# Antibody interactions with a Hymenobacter S1 motif protein

A lone arginine stands among the aromatic, aliphatic, polar and acidic side chains of a site on the S1 motif domain-containing protein from Hymenobacter. The binder directed at this site is an antibody Fv.

Target sequence: MTTQLAREQLAQAYPCGTNVSGTVTITPQFGVFVQLDGFPDDVLALLEIVHIPNLNYQHYPNDFPIGARIEATVLGWTENSGQVRLTQLNHQNQLLVE

Starting design: VH: EVQLQQSGPELVKPGASVKVSCKASGYDLKYSILYWVKQSHGKSLEWIGYIIFNHGQASYNQKFKGKATLTVDKSSSTAFMHLNSLTSEDSAVYYCARDENVDGQIKSYWGQGTSVTVSS VL: DIVLTQSPASLAVSLGQRATISCKASQSVYVRGYDFLNWYQQKPGQPPKLLIYAASIRESAIPARFSGSGSGTDFTLNIHPVQEEDAATYYCQQVLHELYTFGGGTKLEIK

The two are predicted to dock like this:
Amino acid sequence: MTTQLAREQLAQAYPCGTNVSGTVTITPQFGVFVQLDGFPDDVLALLEIVHIPNLNYQHYPNDFPIGARIEATVLGWTENSGQVRLTQLNHQNQLLVE
Amino acid sequence: EVQLQQSGPELVKPGASVKVSCKASGYDLKYSILYWVKQSHGKSLEWIGYIIFNHGQASYNQKFKGKATLTVDKSSSTAFMHLNSLTSEDSAVYYCARDENVDGQIKSYWGQGTSVTVSS
Amino acid sequence: DIVLTQSPASLAVSLGQRATISCKASQSVYVRGYDFLNWYQQKPGQPPKLLIYAASIRESAIPARFSGSGSGTDFTLNIHPVQEEDAATYYCQQVLHELYTFGGGTKLEIK
């Protein structure tokens, strides 16, 4: 289990706005869980549906097959679960998802 | 065929703890997520949280933080919900549940429910 | 949290007639062409059973007499013609965010 200190060190190394890559693991209705490269297995990252631009939900989750490579930007870290929250939205293009 | 088999009914005293099990079969658990739901008598369904089978990581509805603890045992394909410090407000039927998307079609699977009764 | 408010709390409908159940969300559950709203049926002593997802799409085993409509914040489940086996409690559910929420339920009785 990743310690609180180790989570704090990751958060310092990967602040909001950091670009990251990882592998799709699970795709519940609300979003895509990602195993980020170089992160411990028990530190999960979530890309919520509202943060996926141009999503065709009729093809979801087929657009994010398990094992697929994905790129996203760190939004932050949840205090509740220590999960990383991700976005694929460009903040200059947020109108495309709103 | 997907099945979620829950443990049997529990009658417990206030202040005690209980552990409800949910054994999963009929699908690949490696990338599986299980939800837990509470239904008090005559009331609606309340989402407790979920657990990711592959990593054992859980996320909770804030209302249930400190009350419920979700775990998994991968070797037995079983998820567990531990409820501590029981009061009469915890008396309910508890469900484990899973959904999936198969070719654009949503499927939903639920355990049979586990009745927990807290009596003085 | 997205609060789902169902109405009525209960209704009694004659065989062959129409049952109409409302669900209103405190925030829109519509994102990019999809409404993240489900309907469940629950009979006494049984777990909930998925009827409709995406506001209007029937789960594959569900008969055509169940239909869903609406978008955004206002949703309706219709059962027509009502049959004896439809006596149950019906719940709406939103699945837009990881904190799923359910409506308070609507009990349908056959008179």

All structures and all shifts in binding described here are computational predictions, untested by experiment. Binder residues are marked HC or LC for the heavy or light chain and are numbered sequentially along each; unmarked residues belong to the target. Each trial is compared with the current lead, initially the starting design, and its substitutions are carried forward only if it ranks higher.

## Trial 1: HC D103→W and LC F36→W

HC D103 only grazes N62, while LC F36 rests against I49 and Y57. With tryptophan at both positions, the design ranks lower.

HC W103 meets H59 and N62, and LC W36 adds L55 to its contacts. The extra contact does not explain the decline, though the polar loop around N62 may suit aspartate better than a bulky ring.

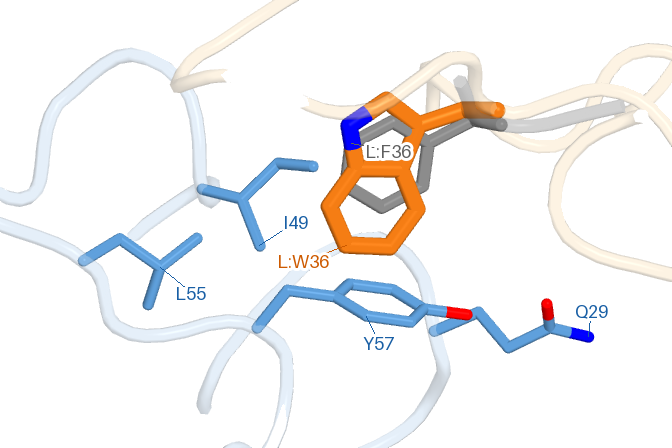
LC F36→W beside target I49, L55 and Y57, with the old side chain gray, the new one orange and target residues blue. Only one of the repeated predictions is pictured each time, with dashes for its possible hydrogen bonds; the text goes by what most predictions agree on, which may be fewer bonds.

## Trial 2: HC Y31→R and HC Q57→H

HC Y31, in CDR-H1, covers T25, I26 and I66, and HC Q57, in CDR-H2, lies against L44. The ranking is essentially unchanged.

The arginine retains only I66, whereas the histidine keeps L44 and hydrogen-bonds to Q83. Loss and gain may cancel, or neither may matter much.

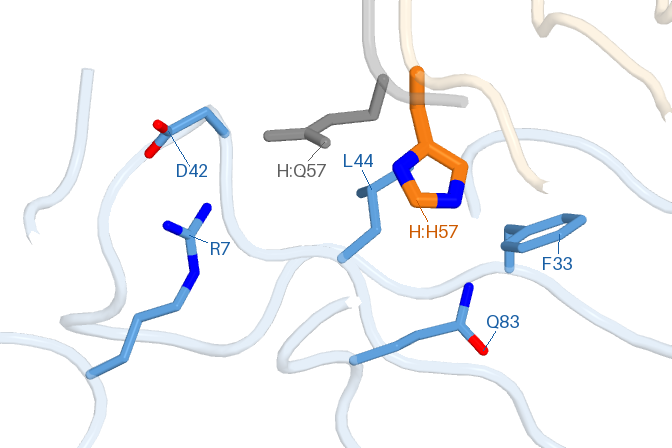
HC Q57→H near target D42, L44 and Q83.

## Trial 3: HC I106→Y and LC Y100→L

HC I106 contacts Q29, and LC Y100 leans on F30. The variant ranks level with the current lead.

HC Y106 adds a hydrogen bond to Q29, while the smaller LC L100 scarcely reaches F30. HC Y35 now meets F30, perhaps compensating.

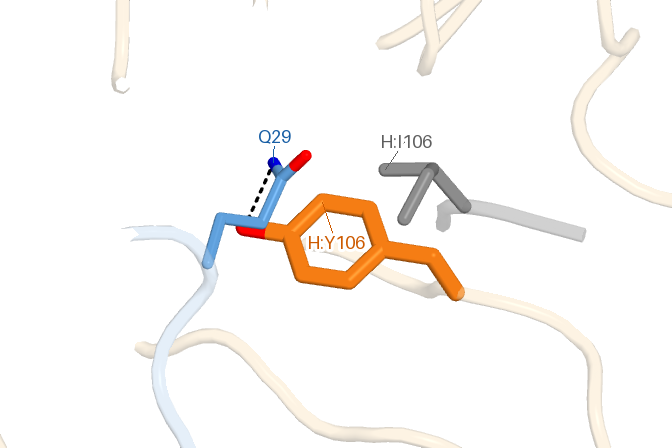
HC I106→Y next to target Q29.

## Trial 4: HC Y50→R and HC H55→M

Within CDR-H2, HC Y50 lies against F30 and F33 and hydrogen-bonds to Q83, while HC H55 touches L44. This design ranks far lower.

The methionine preserves the L44 contact, but the arginine only brushes F33 and Q83. Replacing an aromatic ring with a charge beside the target's phenylalanines is the likelier cause, although it is not tested alone.

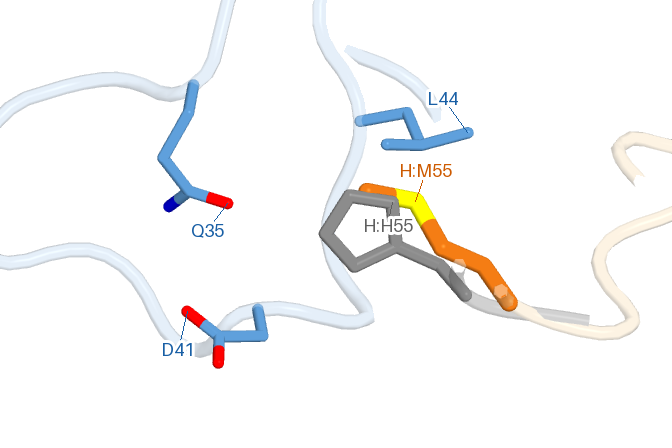
HC H55→M with target Q35, D41 and L44.

## Trial 5: HC I33→L and LC Y34→R

HC I33 sits against I26, and LC Y34 against Y57. Substituting both makes no clear difference to the ranking.

The leucine exchanges I26 for P28, F30 and F33, apparently an equally acceptable nonpolar surface. The arginine maintains contact with Y57.

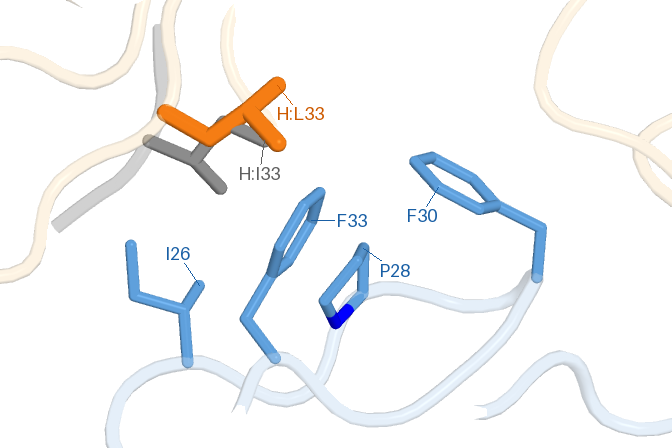
HC I33→L among target I26, P28, F30 and F33.

## Trial 6: HC Y35→F and HC S59→R

HC Y35 lies at the fringe of P28 and F30, and HC S59 at the fringe of Q83. Again the design ranks alongside the current lead.

The phenylalanine settles against F30, and the arginine hydrogen-bonds to T78. That arginine also approaches R85, so repulsion between like charges may offset the gains.

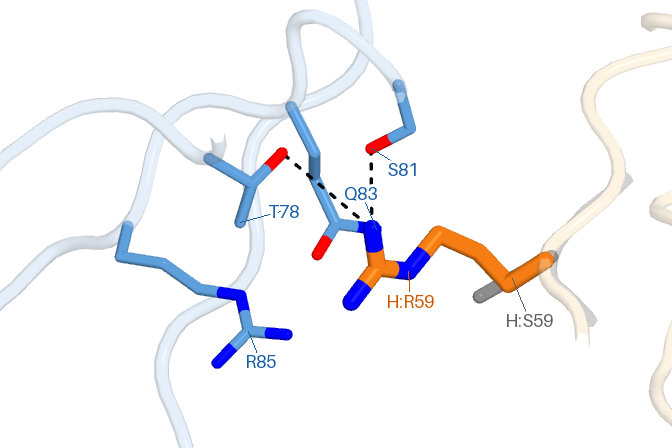
HC S59→R near target T78, Q83 and R85.

## Trial 7: HC Q57→V and LC V95→T

HC Q57 contacts L44, while LC V95, in CDR-L3, contacts Q29. The pair ranks higher and becomes the current lead.

HC V57 touches D42 as well as L44, and LC T95 adds a hydrogen bond to Q29. Elsewhere, HC D103 gains a hydrogen bond to N62, while HC Y50 loses F30 and Q83. A compact nonpolar group plausibly suits L44, as a hydroxyl suits the Q29 amide, but this trial cannot separate their effects.

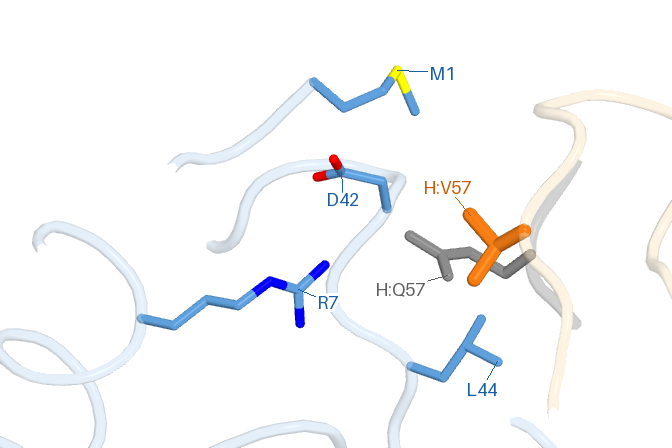
HC Q57→V beside target D42 and L44.

## Trial 8: HC I33→V and HC N101→L

HC I33 touches I26. In CDR-H3, HC N101 rests on P61 and hydrogen-bonds to the Y60 backbone. The ranking holds steady.

The valine reaches I26 and P28, and the leucine lies against Q29, Y60 and P61. Nonpolar contact may make up for the missing hydrogen bond.

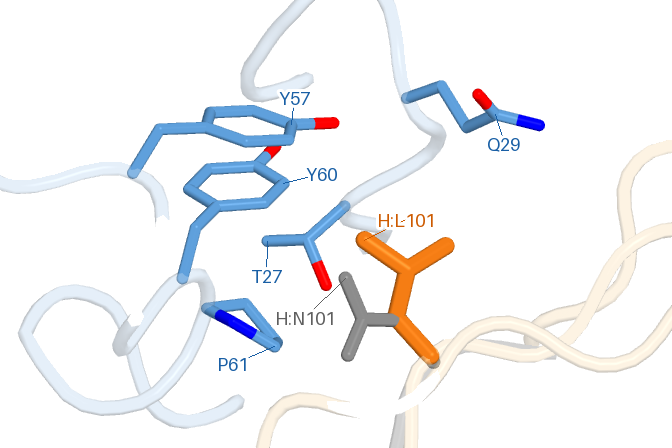
HC N101→L with target Q29, Y60 and P61.

## Trial 9: HC D99→Y and LC L96→V

HC D99 hydrogen-bonds to Q29, and LC L96 meets V50. Together, the substitutions rank lower than the current lead.

The tyrosine makes only glancing contact with Q29, and the shorter valine falls back from V50. Either the lost hydrogen bond or the looser nonpolar fit could be responsible.

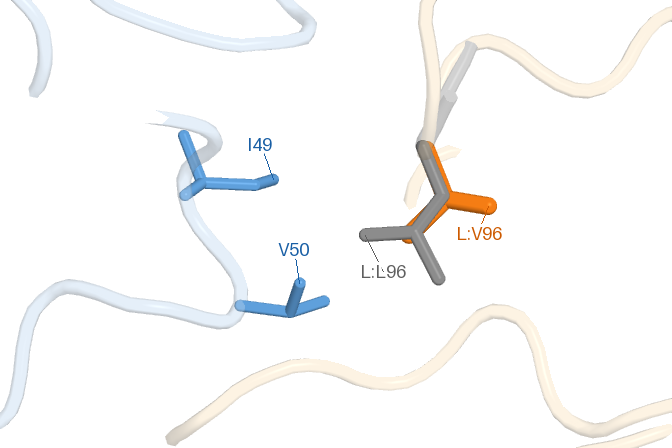
LC L96→V near target I49 and V50.

## Trial 10: HC N101→D and HC G104→R

HC N101 engages P61 and the Y60 backbone, whereas HC G104 merely skirts Q58, Y60 and N62. The result ranks neither higher nor lower.

The aspartate keeps P61 but gives up the hydrogen bond, while the arginine forms one with the Q58 backbone. This looks like an even exchange along the same target loop.

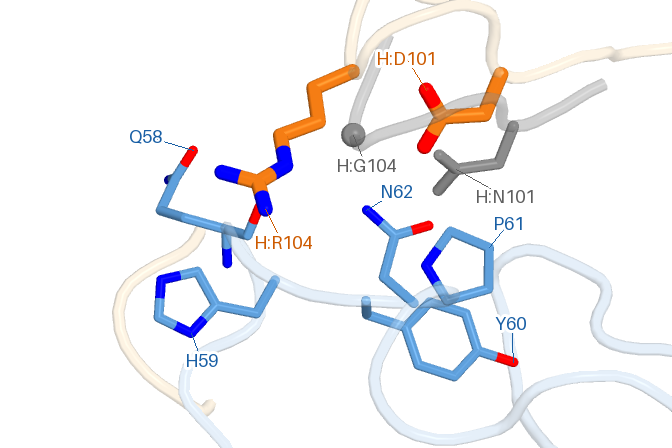
HC G104→R and HC N101→D along target Q58, Y60 and P61.

## Trial 11: HC Y35→R and LC Y34→F

HC Y35 has only slight contact with P28 and F30, and LC Y34 lies on Y57. A lower rank follows.

LC F34 still meets Y57, but HC R35 finds no stable partner on the target. Since phenylalanine is tolerated at HC 35 in trial 6, an unpaired charge near this nonpolar patch is a plausible cost. The loss of the LC Y34 hydroxyl could also contribute.

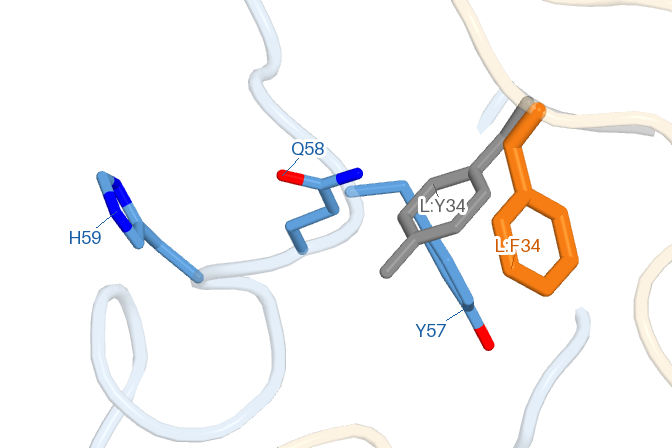
LC Y34→F beside target Y57, Q58 and H59.

## Trial 12: HC Y31→N and LC R32→K

HC Y31 spans T25, I26 and I66. LC R32, in CDR-L1, lies against Y57 and hydrogen-bonds to it and to the I52 backbone. The new design ranks about equally.

The asparagine retains T25 and I26, and the lysine trades Y57 for L55 while keeping the bond to I52. Either long, basic side chain seems able to serve that backbone.

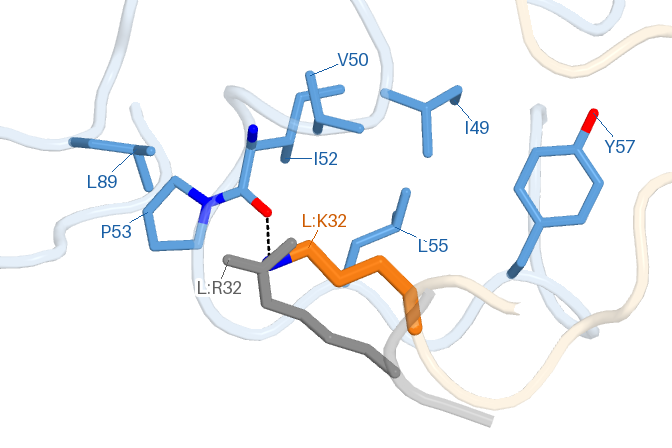
LC R32→K with target I52, L55 and Y57.

## Trial 13: HC Y31→I and HC D103→L

HC Y31 contacts T25, I26 and I66, while HC D103 hydrogen-bonds to N62. With aliphatic residues at both positions, the design ranks lower.

The isoleucine keeps only I66, and the leucine hardly engages the target loop. Arginine at HC 31 loses the same contacts without evident penalty in trial 2, so suspicion falls on removing HC D103, a change shared with trial 1.

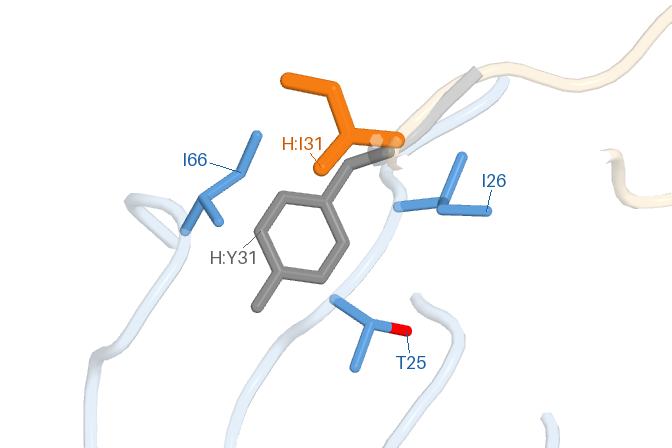
HC Y31→I near target T25, I26 and I66.

## Trial 14: HC Y31→W and LC E98→L

HC Y31 again starts against T25, I26 and I66. LC E98 rests on F30 and forms a salt bridge with R85. The variant ranks below the current lead.

The tryptophan covers T25 and I26, as the tolerated asparagine does. The leucine keeps F30 but cannot pair with R85, and LC T95 also loses Q29. The broken salt bridge is the more probable explanation.

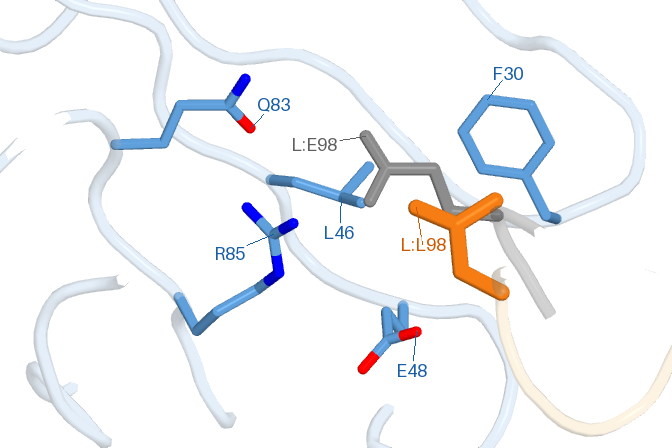
LC E98→L beside target F30 and R85.

## Trial 15: LC Y34→H and LC T95→V

LC Y34 touches Y57, and LC T95 hydrogen-bonds to Q29. No clear change in rank results.

The histidine adds a hydrogen bond to the Y57 backbone, while the restored valine touches Q29 without bonding to it. Unless these effects cancel, the threonine matters little, hinting that HC V57 contributes more in trial 7.

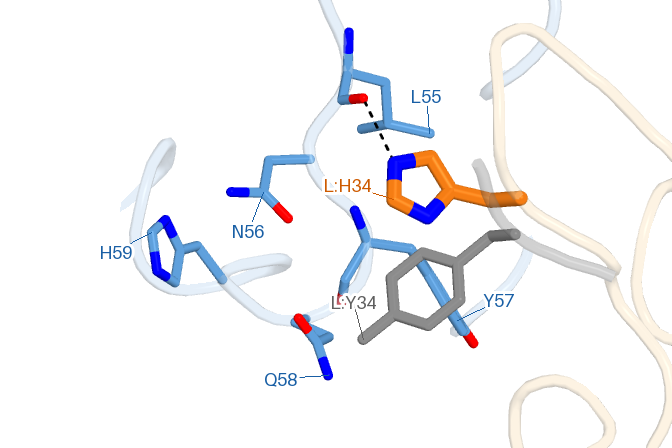
LC Y34→H next to target L55, Y57 and Q58.

## Trial 16: HC S108→A and LC H97→T

HC S108 has no persistent target contact, and LC H97 only skims F30, E48 and V50. This design ranks higher and takes over as the current lead.

The alanine remains out of contact, and the threonine just brushes F30, so direct contacts do not explain the gain. Elsewhere, HC N101 hydrogen-bonds to Y57, LC V31 meets I49 and LC R32 meets L55, suggesting that the loops settle differently.

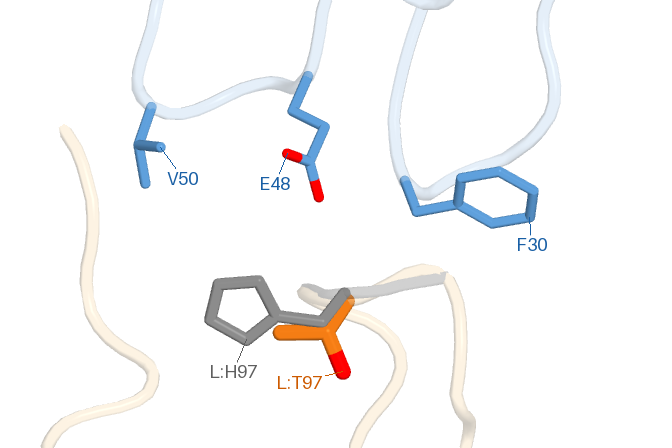
LC H97→T near target F30, E48 and V50.

## Trial 17: LC R32→I and LC E98→V

LC R32 touches L55 and hydrogen-bonds to the I52 backbone, while LC E98 contacts F30 and pairs with R85. The design ranks far lower.

The isoleucine lies against I49, L55 and Y57, and the valine keeps F30, but both polar links disappear, as does a hydrogen bond from HC S59 to Q83. Nonpolar contact apparently cannot replace them. The drop exceeds that of trial 14, which suggests a role for LC R32 as well as the salt bridge.

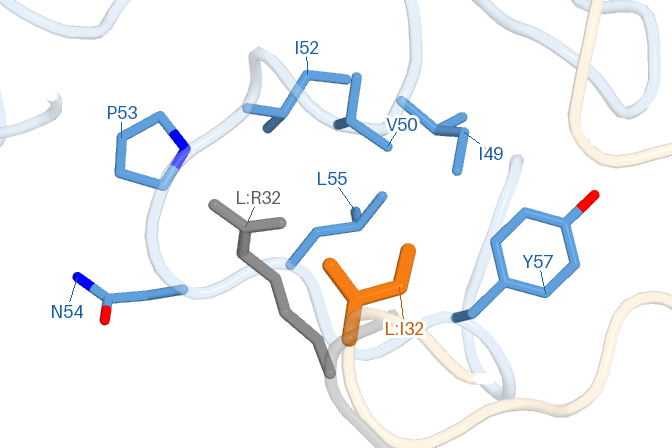
LC R32→I among target I49, I52, L55 and Y57.

## The resulting design

The best design is that of trial 16, carrying HC Q57→V, HC S108→A, LC V95→T and LC H97→T. It ranks higher than the start, and its interface is predicted with confidence.

Final design: VH: EVQLQQSGPELVKPGASVKVSCKASGYDLKYSILYWVKQSHGKSLEWIGYIIFNHGVASYNQKFKGKATLTVDKSSSTAFMHLNSLTSEDSAVYYCARDENVDGQIKAYWGQGTSVTVSS VL: DIVLTQSPASLAVSLGQRATISCKASQSVYVRGYDFLNWYQQKPGQPPKLLIYAASIRESAIPARFSGSGSGTDFTLNIHPVQEEDAATYYCQQTLTELYTFGGGTKLEIK

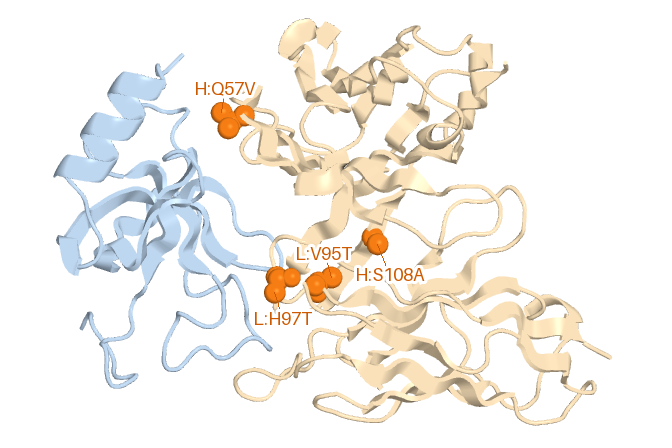
The final complex, with the target pale blue, the binder pale orange and side chains that differ from the start as orange spheres.

## What the target asks of a binder

The predictions favor nonpolar contact secured by specific polar links, although paired substitutions make each assignment an inference. The patch formed by I26, F33 and L44 suits an aromatic ring at HC 50 and aliphatic side chains at HC 33, 52 and 57. Around it, the preferred partners are glutamate at LC 98 for R85, arginine or lysine at LC 32 for the I52 backbone, and aspartates at HC 103 for N62 and HC 99 for Q29. Leucine at LC 96 and phenylalanine at LC 36 cover the region around I49, and the best design has small residues at HC 108 and LC 97.

HC 31, HC 101 and LC 34 appear more permissive. The changes to avoid, by these predictions, are arginine at HC 35 or HC 50, near the target's phenylalanines, and hydrophobic replacements for the charged residues at HC 99, HC 103, LC 32 and LC 98, even where they add contact.